Designing a minibinder against ribosomal protein bS6

The binder covers the beta-sheet face of bS6, a protein of the bacterial small ribosomal subunit, here from Bacteria candidate phyla. This surface has a nonpolar middle bordered by charged side chains, with a tyrosine-bearing loop and the end of the chain nearby.

Target sequence: MKKYELMVIYEPALKEEGVKKEISLLKEKISSLKASIVKEDYWGIKDLAYEMEKNTSGYYNLLHVELNPDQINEITLFLRRHKSGVLRFLLTEI

The starting binder is a helical protein of 91 residues: MEKLKKAKAKLKKAVKENPKGDLRKPAREVKNEVVSTLKKEDKKGYKKELRELRRELLMIFASAVLDYEEYRPEVLANARDTLRAVRRAIQ

A model of the two together, with the target as the first chain:
């Protein structure tokens, strides 16, 4: 088990309620892998560094998670296959 | 802090103007300036600024489009090392 930071940027069309639902789905996926969520730091809506899929803002959420390195691919695939919501993500070891 | 701010600005501009481009050099420059700056400075007087810097670096690196797998490992390693170094300095 190692500690990671997972930043996820969600599209603004989801609105706050939709973003909270997507965050919950991500947490359920992480828990299903027997990983643990150590901390959440929800930043809310912020400007994007550049226009992404015709959006100029997005919702940022930062999770601290404990993962087995073998689980990284399943989490990144979940974020990439999720057809809605996720503009960008960054998963880095602490 | 001046050189670090300039390196950060170069990375942000590179991500904004060419998000699919080769970000290896600006990412490496930010990492090198973070490591150099944090060796030289008394961190106690700057913890609020370091927290703000770290949040901005998270936003910038997360926004990077890493479509070119040749570049991706170096940019991610520099992002990890940069964010880790600042986190340690805040603690």

All structures and changes in binding described here come from computation, and none has been measured. Each trial mutates the working design, meaning the best binder so far. Mutated residues always belong to the binder.

1. What happens with Arg55 to Glu in helix 3, Leu66 to Pro in the following loop and Ala79 to Ile in helix 4? Predicted affinity is much lower. Glu55 still lies against target Trp43 but loses the salt bridge to target Asp41. Pro66 gains contact with target Arg88, and Ile79 grazes target Leu90 and Thr92. Proline may strain the loop, or isoleucine may crowd its neighbours, but the effects cannot be separated. The starting sequence remains the working design.

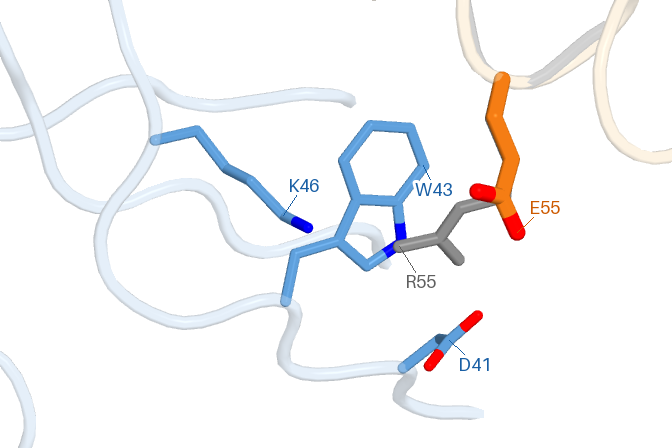
Arg55 to Glu, with the old side chain in gray, the new one in orange and target Asp41, Trp43 and Lys46 in blue. Dashes in these pictures mark polar contacts in a single prediction; only those that persist from model to model count as bonds in the text.

2. How does the binder fare with Val65 to Glu in the loop after helix 3 and Arg72 to Glu in helix 4? Predicted affinity is about the same. Position 65 goes from brushing target Arg88 to forming a salt bridge with it. Glu72 removes a positive charge near target Arg80, which now pairs with binder Asp67. Exposed charge pairs may gain little over contact with water, and neither mutation is kept.

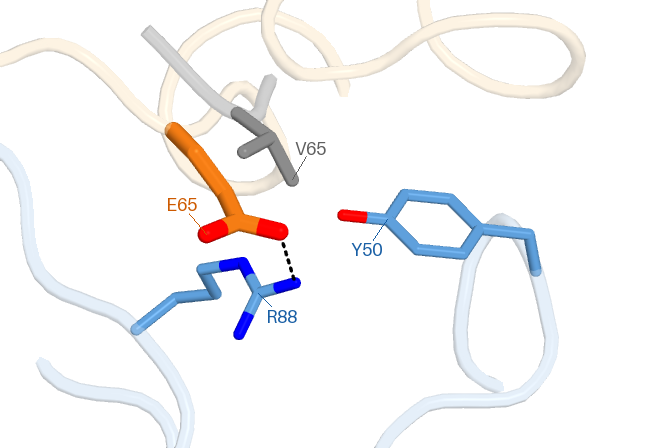
Val65 to Glu, shown with target Tyr50 and Arg88.

3. What follows from Val15 to Trp in helix 1 and Arg55 to Tyr in helix 3? The pair gives much lower predicted affinity and is dropped. Trp15 keeps valine's contact with target Tyr50 and adds target Ala49. Tyr55 stays on target Trp43, with a hydrogen bond replacing the salt bridge to target Asp41. Binder Arg84 no longer rests against target Ile94, suggesting that the large rings shift how the binder sits.

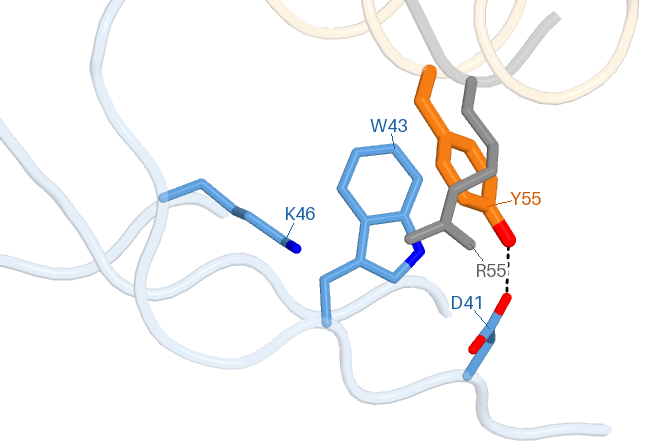
Arg55 to Tyr beside target Asp41, Trp43 and Lys46.

4. What is the effect of Arg54 to Ala and Arg55 to Ser in helix 3, with Arg80 to Ile in helix 4? Predicted affinity is far lower, and the working design stands. The arginines had supplied salt bridges to target Glu5 and Asp41 and contact with target Trp43, Thr92 and Glu93. The mutant cannot be placed reliably on the target, so its contacts are unknown. Shortening all three side chains may remove too much support at once.

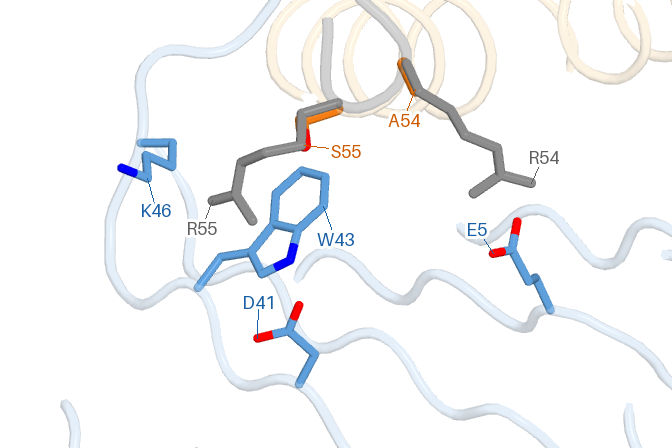
Arg55 to Ser and Arg54 to Ala, with target Glu5, Asp41, Trp43 and Lys46.

5. What comes of Lys16 to Tyr in helix 1, Pro19 to Trp in the next loop and Ala62 to Met in helix 3? Predicted affinity is lower, so the set is discarded. Tyr16 settles against target Ala49, which lysine only grazed, and Trp19 keeps proline's contact with target Tyr50. Met62 reaches beyond target Met7 to target Ile9, Arg88, Phe89 and Leu90. However, binder Val15 and Arg84 lose their packing against target Tyr50 and Ile94, respectively. Added bulk may loosen the fit elsewhere.

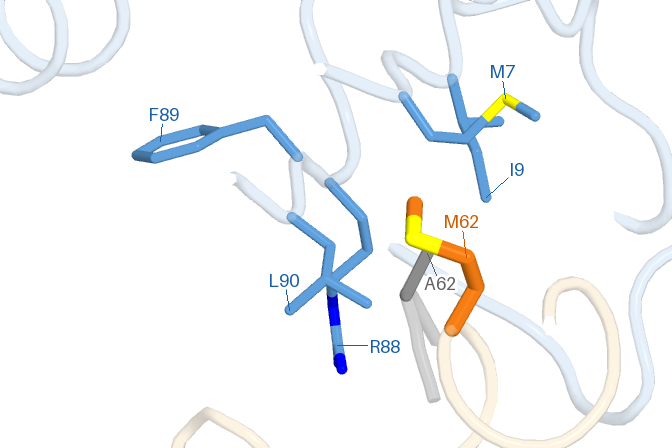
Ala62 to Met among target Met7, Ile9, Arg88, Phe89 and Leu90.

6. How do Lys16 to Trp, Leu58 to Arg and Arg80 to Tyr, in helices 1, 3 and 4, affect the design? They leave predicted affinity much lower and are not retained. No dependable binding arrangement emerges. Leu58 had rested against target Trp43, and putting a charge on that nonpolar patch is plausibly costly, though the new aromatic residues could also contribute.

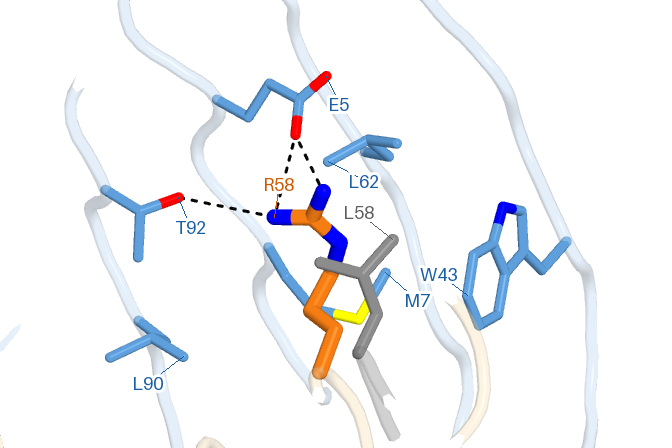
Leu58 to Arg, with target Glu5, Met7, Trp43, Leu62, Leu90 and Thr92.

7. What about Phe61 to Leu and Ala62 to Gln in helix 3, with Ala64 to Val just beyond it? Predicted affinity is far lower, and nothing is carried forward. Ala62 had sat against target Met7, while Phe61 and Ala64 lightly touched target Leu90 and Arg88. The mutant's position on the target is uncertain. One possibility is that the larger, polar glutamine fits poorly where the helix meets the sheet.

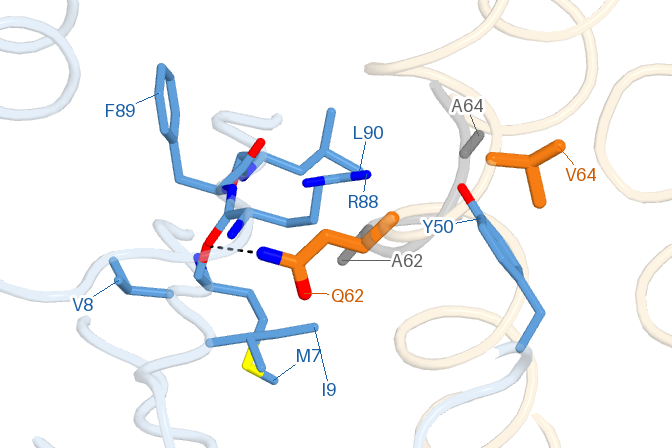
Ala62 to Gln and Ala64 to Val, with target residues including Met7, Ile9, Tyr50, Arg88 and Leu90.

8. What results from pairing Phe61 to Leu in helix 3 with Arg80 to Tyr in helix 4? Much lower predicted affinity rules the pair out. Leu61 skims target Leu90 as phenylalanine did, while Tyr80 keeps contact with target Thr92 but loses target Glu93. Arginine may suit that acidic neighbour better, or Phe61 may support the binder's own fold. The small change in contacts does not fully explain so large a drop.

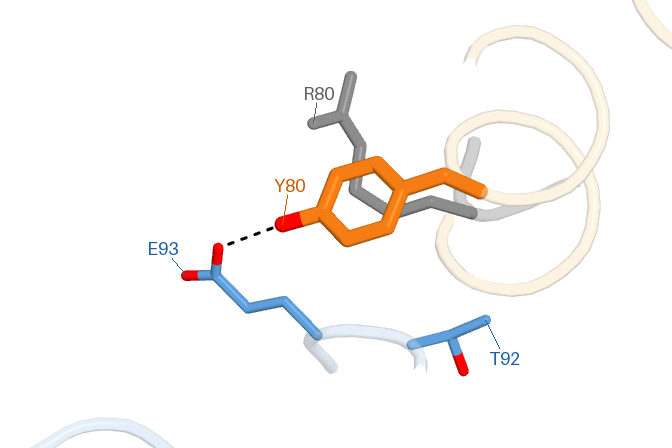
Binder Arg80 to Tyr beside target Thr92 and Glu93.

9. Where does Lys16 to Ile in helix 1, with Arg55 to His and Ala62 to Tyr in helix 3, leave the binder? Its predicted affinity is far lower, so the working design stays. The complex is too uncertain to assign new contacts. A tyrosine ring may not fit where alanine met target Met7, but the other mutations also alter positions near target Tyr50 and Trp43.

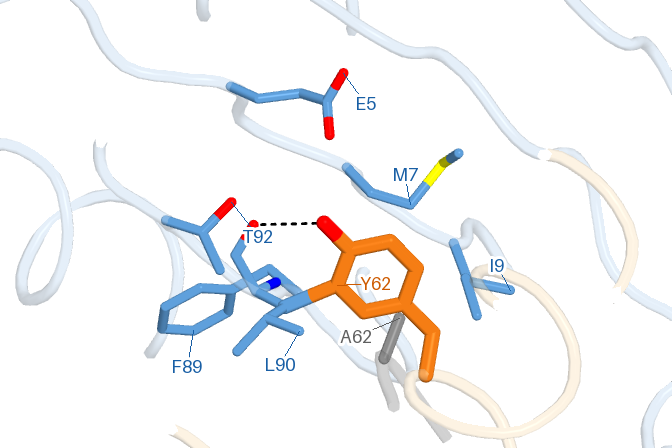
Ala62 to Tyr, with target residues including Met7, Ile9, Phe89 and Leu90.

10. What happens when helix 3 takes Arg54 to Lys, Met59 to Val and Ala62 to Met? Predicted affinity comes out much lower, and all three are rejected. Lys54 preserves the salt bridge to target Glu5. Val59 touches target Tyr60 but, unlike methionine, misses target Trp43, while Met62 again spreads from target Met7 across the adjoining sheet. Lost reach at 59, valine's weaker preference for helices and crowding at 62 are all possible causes.

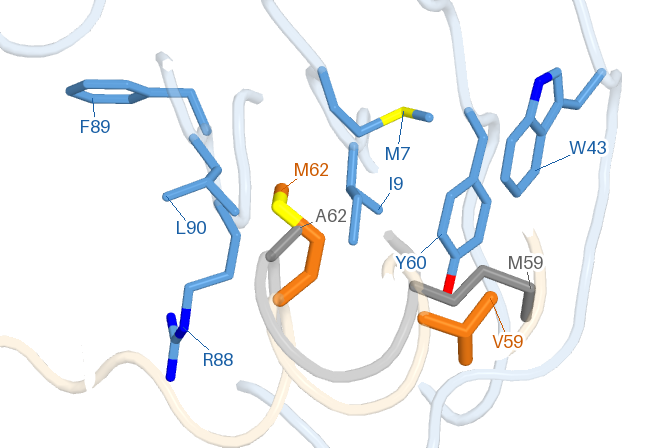
Ala62 to Met and Met59 to Val, with target residues including Met7, Trp43, Tyr60 and Leu90.

11. How does the design respond to Arg54 to Met and Met59 to Leu in helix 3, plus Arg72 to Glu in helix 4? With much lower predicted affinity, this variant is set aside. Met54 only brushes target Glu5, losing the salt bridge. Leu59 keeps target Trp43 and Tyr60 and adds target Lys46, and Glu72 removes the like-charge pairing with target Arg80. Binder Leu58 and Ser63 gain contacts, but binder Ala62 and Arg84 lose packing. The missing salt bridge is a plausible contributor.

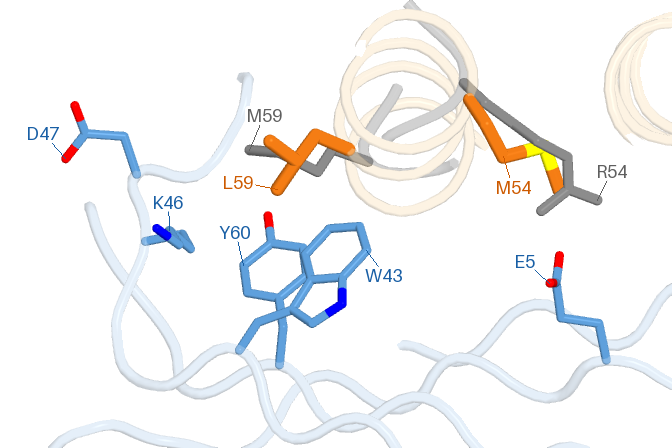
Met59 to Leu and Arg54 to Met, with target Glu5, Trp43, Lys46, Asp47 and Tyr60.

12. What do Val15 to Ile and Lys16 to Arg in helix 1 do alongside Ser63 to Ala in helix 3? Predicted affinity is essentially unchanged, and they are not adopted. All three new side chains lie against target Tyr50. The backbone hydrogen bond between Ser63 and that tyrosine disappears, as does the contact of binder Ala62 with target Met7. Gains and losses may roughly cancel.

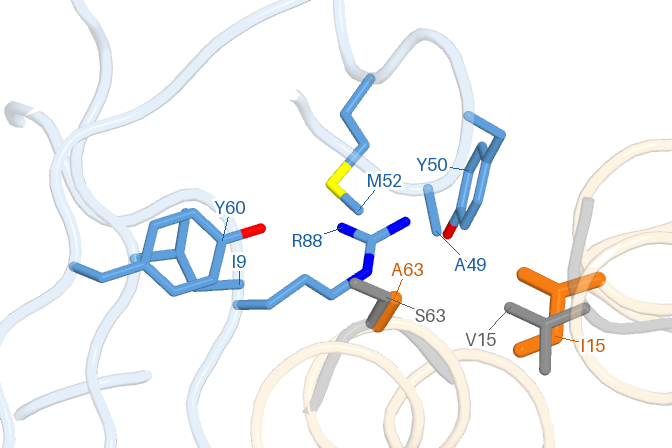
Ser63 to Ala and Val15 to Ile, with target residues including Ala49, Tyr50 and Met52.

13. What is the result of Arg55 to Gln in helix 3 and Arg87 to Lys in helix 4? Predicted affinity holds about level, leaving the working design in place. Gln55 stays on target Trp43 and Lys87 on target Ile94. Position 55 loses both its salt bridge to target Asp41 and its like-charge proximity to target Lys46. The bridge therefore seems dispensable, perhaps because repulsion had offset it.

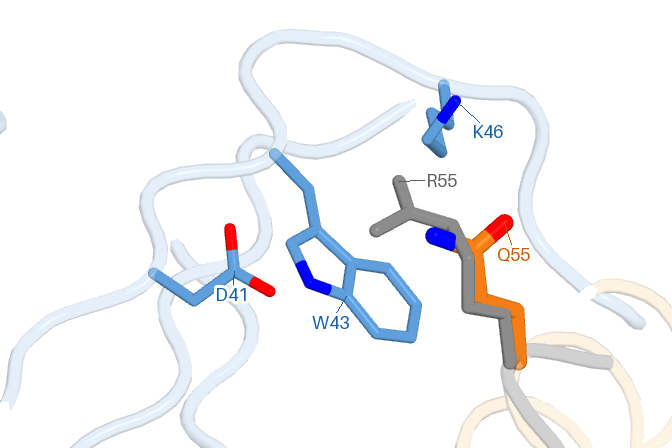
Arg55 to Gln near target Asp41, Trp43 and Lys46.

14. How do two loop mutations, Lys20 to Tyr and Ala64 to Ile, turn out? Predicted affinity is higher, and this becomes the working design. Lys20 had no lasting contact, whereas Tyr20 lies against target Tyr50 and hydrogen-bonds to target Arg88. The light contact at 64 moves from target Arg88 to target Tyr50, against which binder Ser63 now also packs. Tyrosine's ring and hydroxyl plausibly suit this aromatic and polar site, although Ile64 may share the credit.

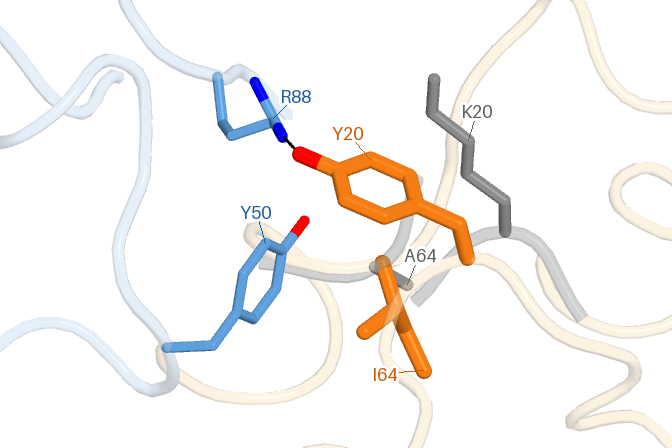
Lys20 to Tyr and Ala64 to Ile, with target Tyr50 and Arg88.

15. What follows from Arg54 to Glu and Met59 to Ile in helix 3, with Arg80 to Met in helix 4? Predicted affinity is far lower than that of the working design, which is retained. Glu54 loses the salt bridge to target Glu5 and may repel it. Ile59 still meets target Trp43 and Tyr60, and Met80 still meets target Thr92, but binder Arg84 and Arg87 lose their packing against target Ile94. The charge reversal and the loosened helix 4 could both matter.

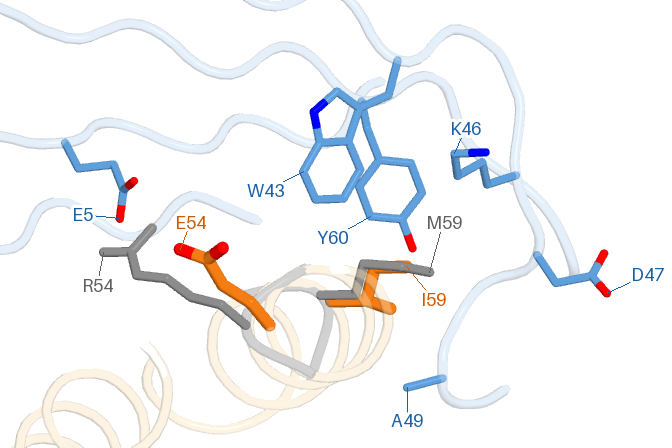
Met59 to Ile and Arg54 to Glu, with target residues including Glu5, Trp43 and Tyr60.

16. What happens with Val30 to Ala in helix 2, Asp42 to Asn in a loop and Arg55 to Glu in helix 3? The combination has higher predicted affinity and becomes the working design. Positions 30 and 42 make no stable target contact before or after. Glu55 gives up the bridge to target Asp41 but stays on target Trp43. Binder Leu58 gains target Met7 and Leu62, while binder Ser63 loses its packing against target Tyr50. Helix 3 may sit more snugly, though no single mutation can be credited. Glu55 also appeared in trial 1, which suggests that its companions there caused much of that loss.

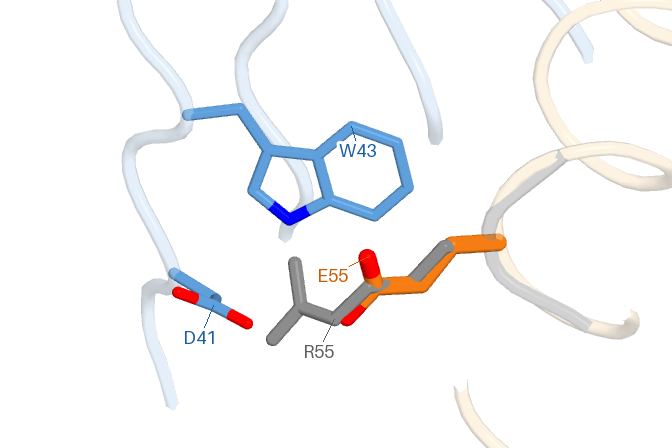
Arg55 to Glu beside target Asp41 and Trp43.

The best design is the one from trial 16, whose predicted affinity is far higher than that of the start. It carries Lys20 to Tyr, Val30 to Ala, Asp42 to Asn, Arg55 to Glu and Ala64 to Ile, and its interface is modelled with confidence.

Final sequence: MEKLKKAKAKLKKAVKENPYGDLRKPAREAKNEVVSTLKKENKKGYKKELRELREELLMIFASIVLDYEEYRPEVLANARDTLRAVRRAIQ

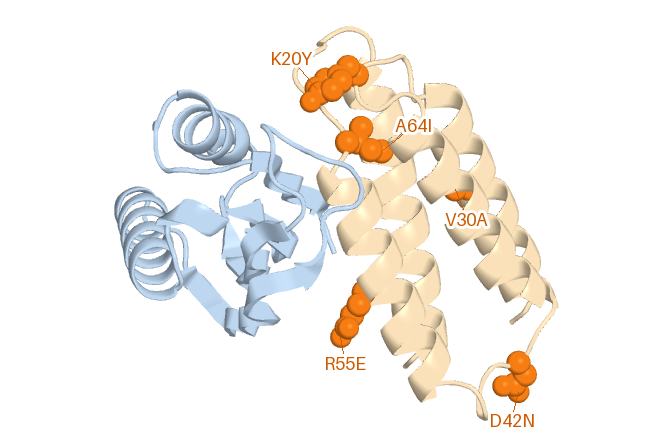
The whole final complex, with the target in pale blue, the binder in pale orange and the side chains that differ from the start as orange spheres.

Against this target, the predictions favor a nonpolar face on helix 3. Binder Leu58 covers target Met7, Trp43 and Leu62, binder Met59 spans target Trp43 and Tyr60, and the small binder Ala62 fits against target Met7 and Leu90. Beside them, a positive side chain at binder position 54 appears to suit target Glu5. Binder position 55 rests on target Trp43 and needs no positive charge.

At the edges, the predictions favor surrounding target Tyr50 with binder Val15, Pro19 and the hydrogen-bonding Ser63. Binder Tyr20 and Ile64 are favored as a pair, although neither is among the final model's main contacts. On helix 4, the long binder Arg80, Arg84 and Arg87 cover target Thr92 through Ile94, with Arg84 forming a salt bridge to target Glu93.

Because every trial combines mutations, the cautions are inferences. The predictions disfavor combinations that enlarge binder position 62, put a charge at 58, replace Met59 or Arg80, or remove the positive charge at 54. They favor keeping the central fit and both edges intact over adding bulk merely to touch more of the target.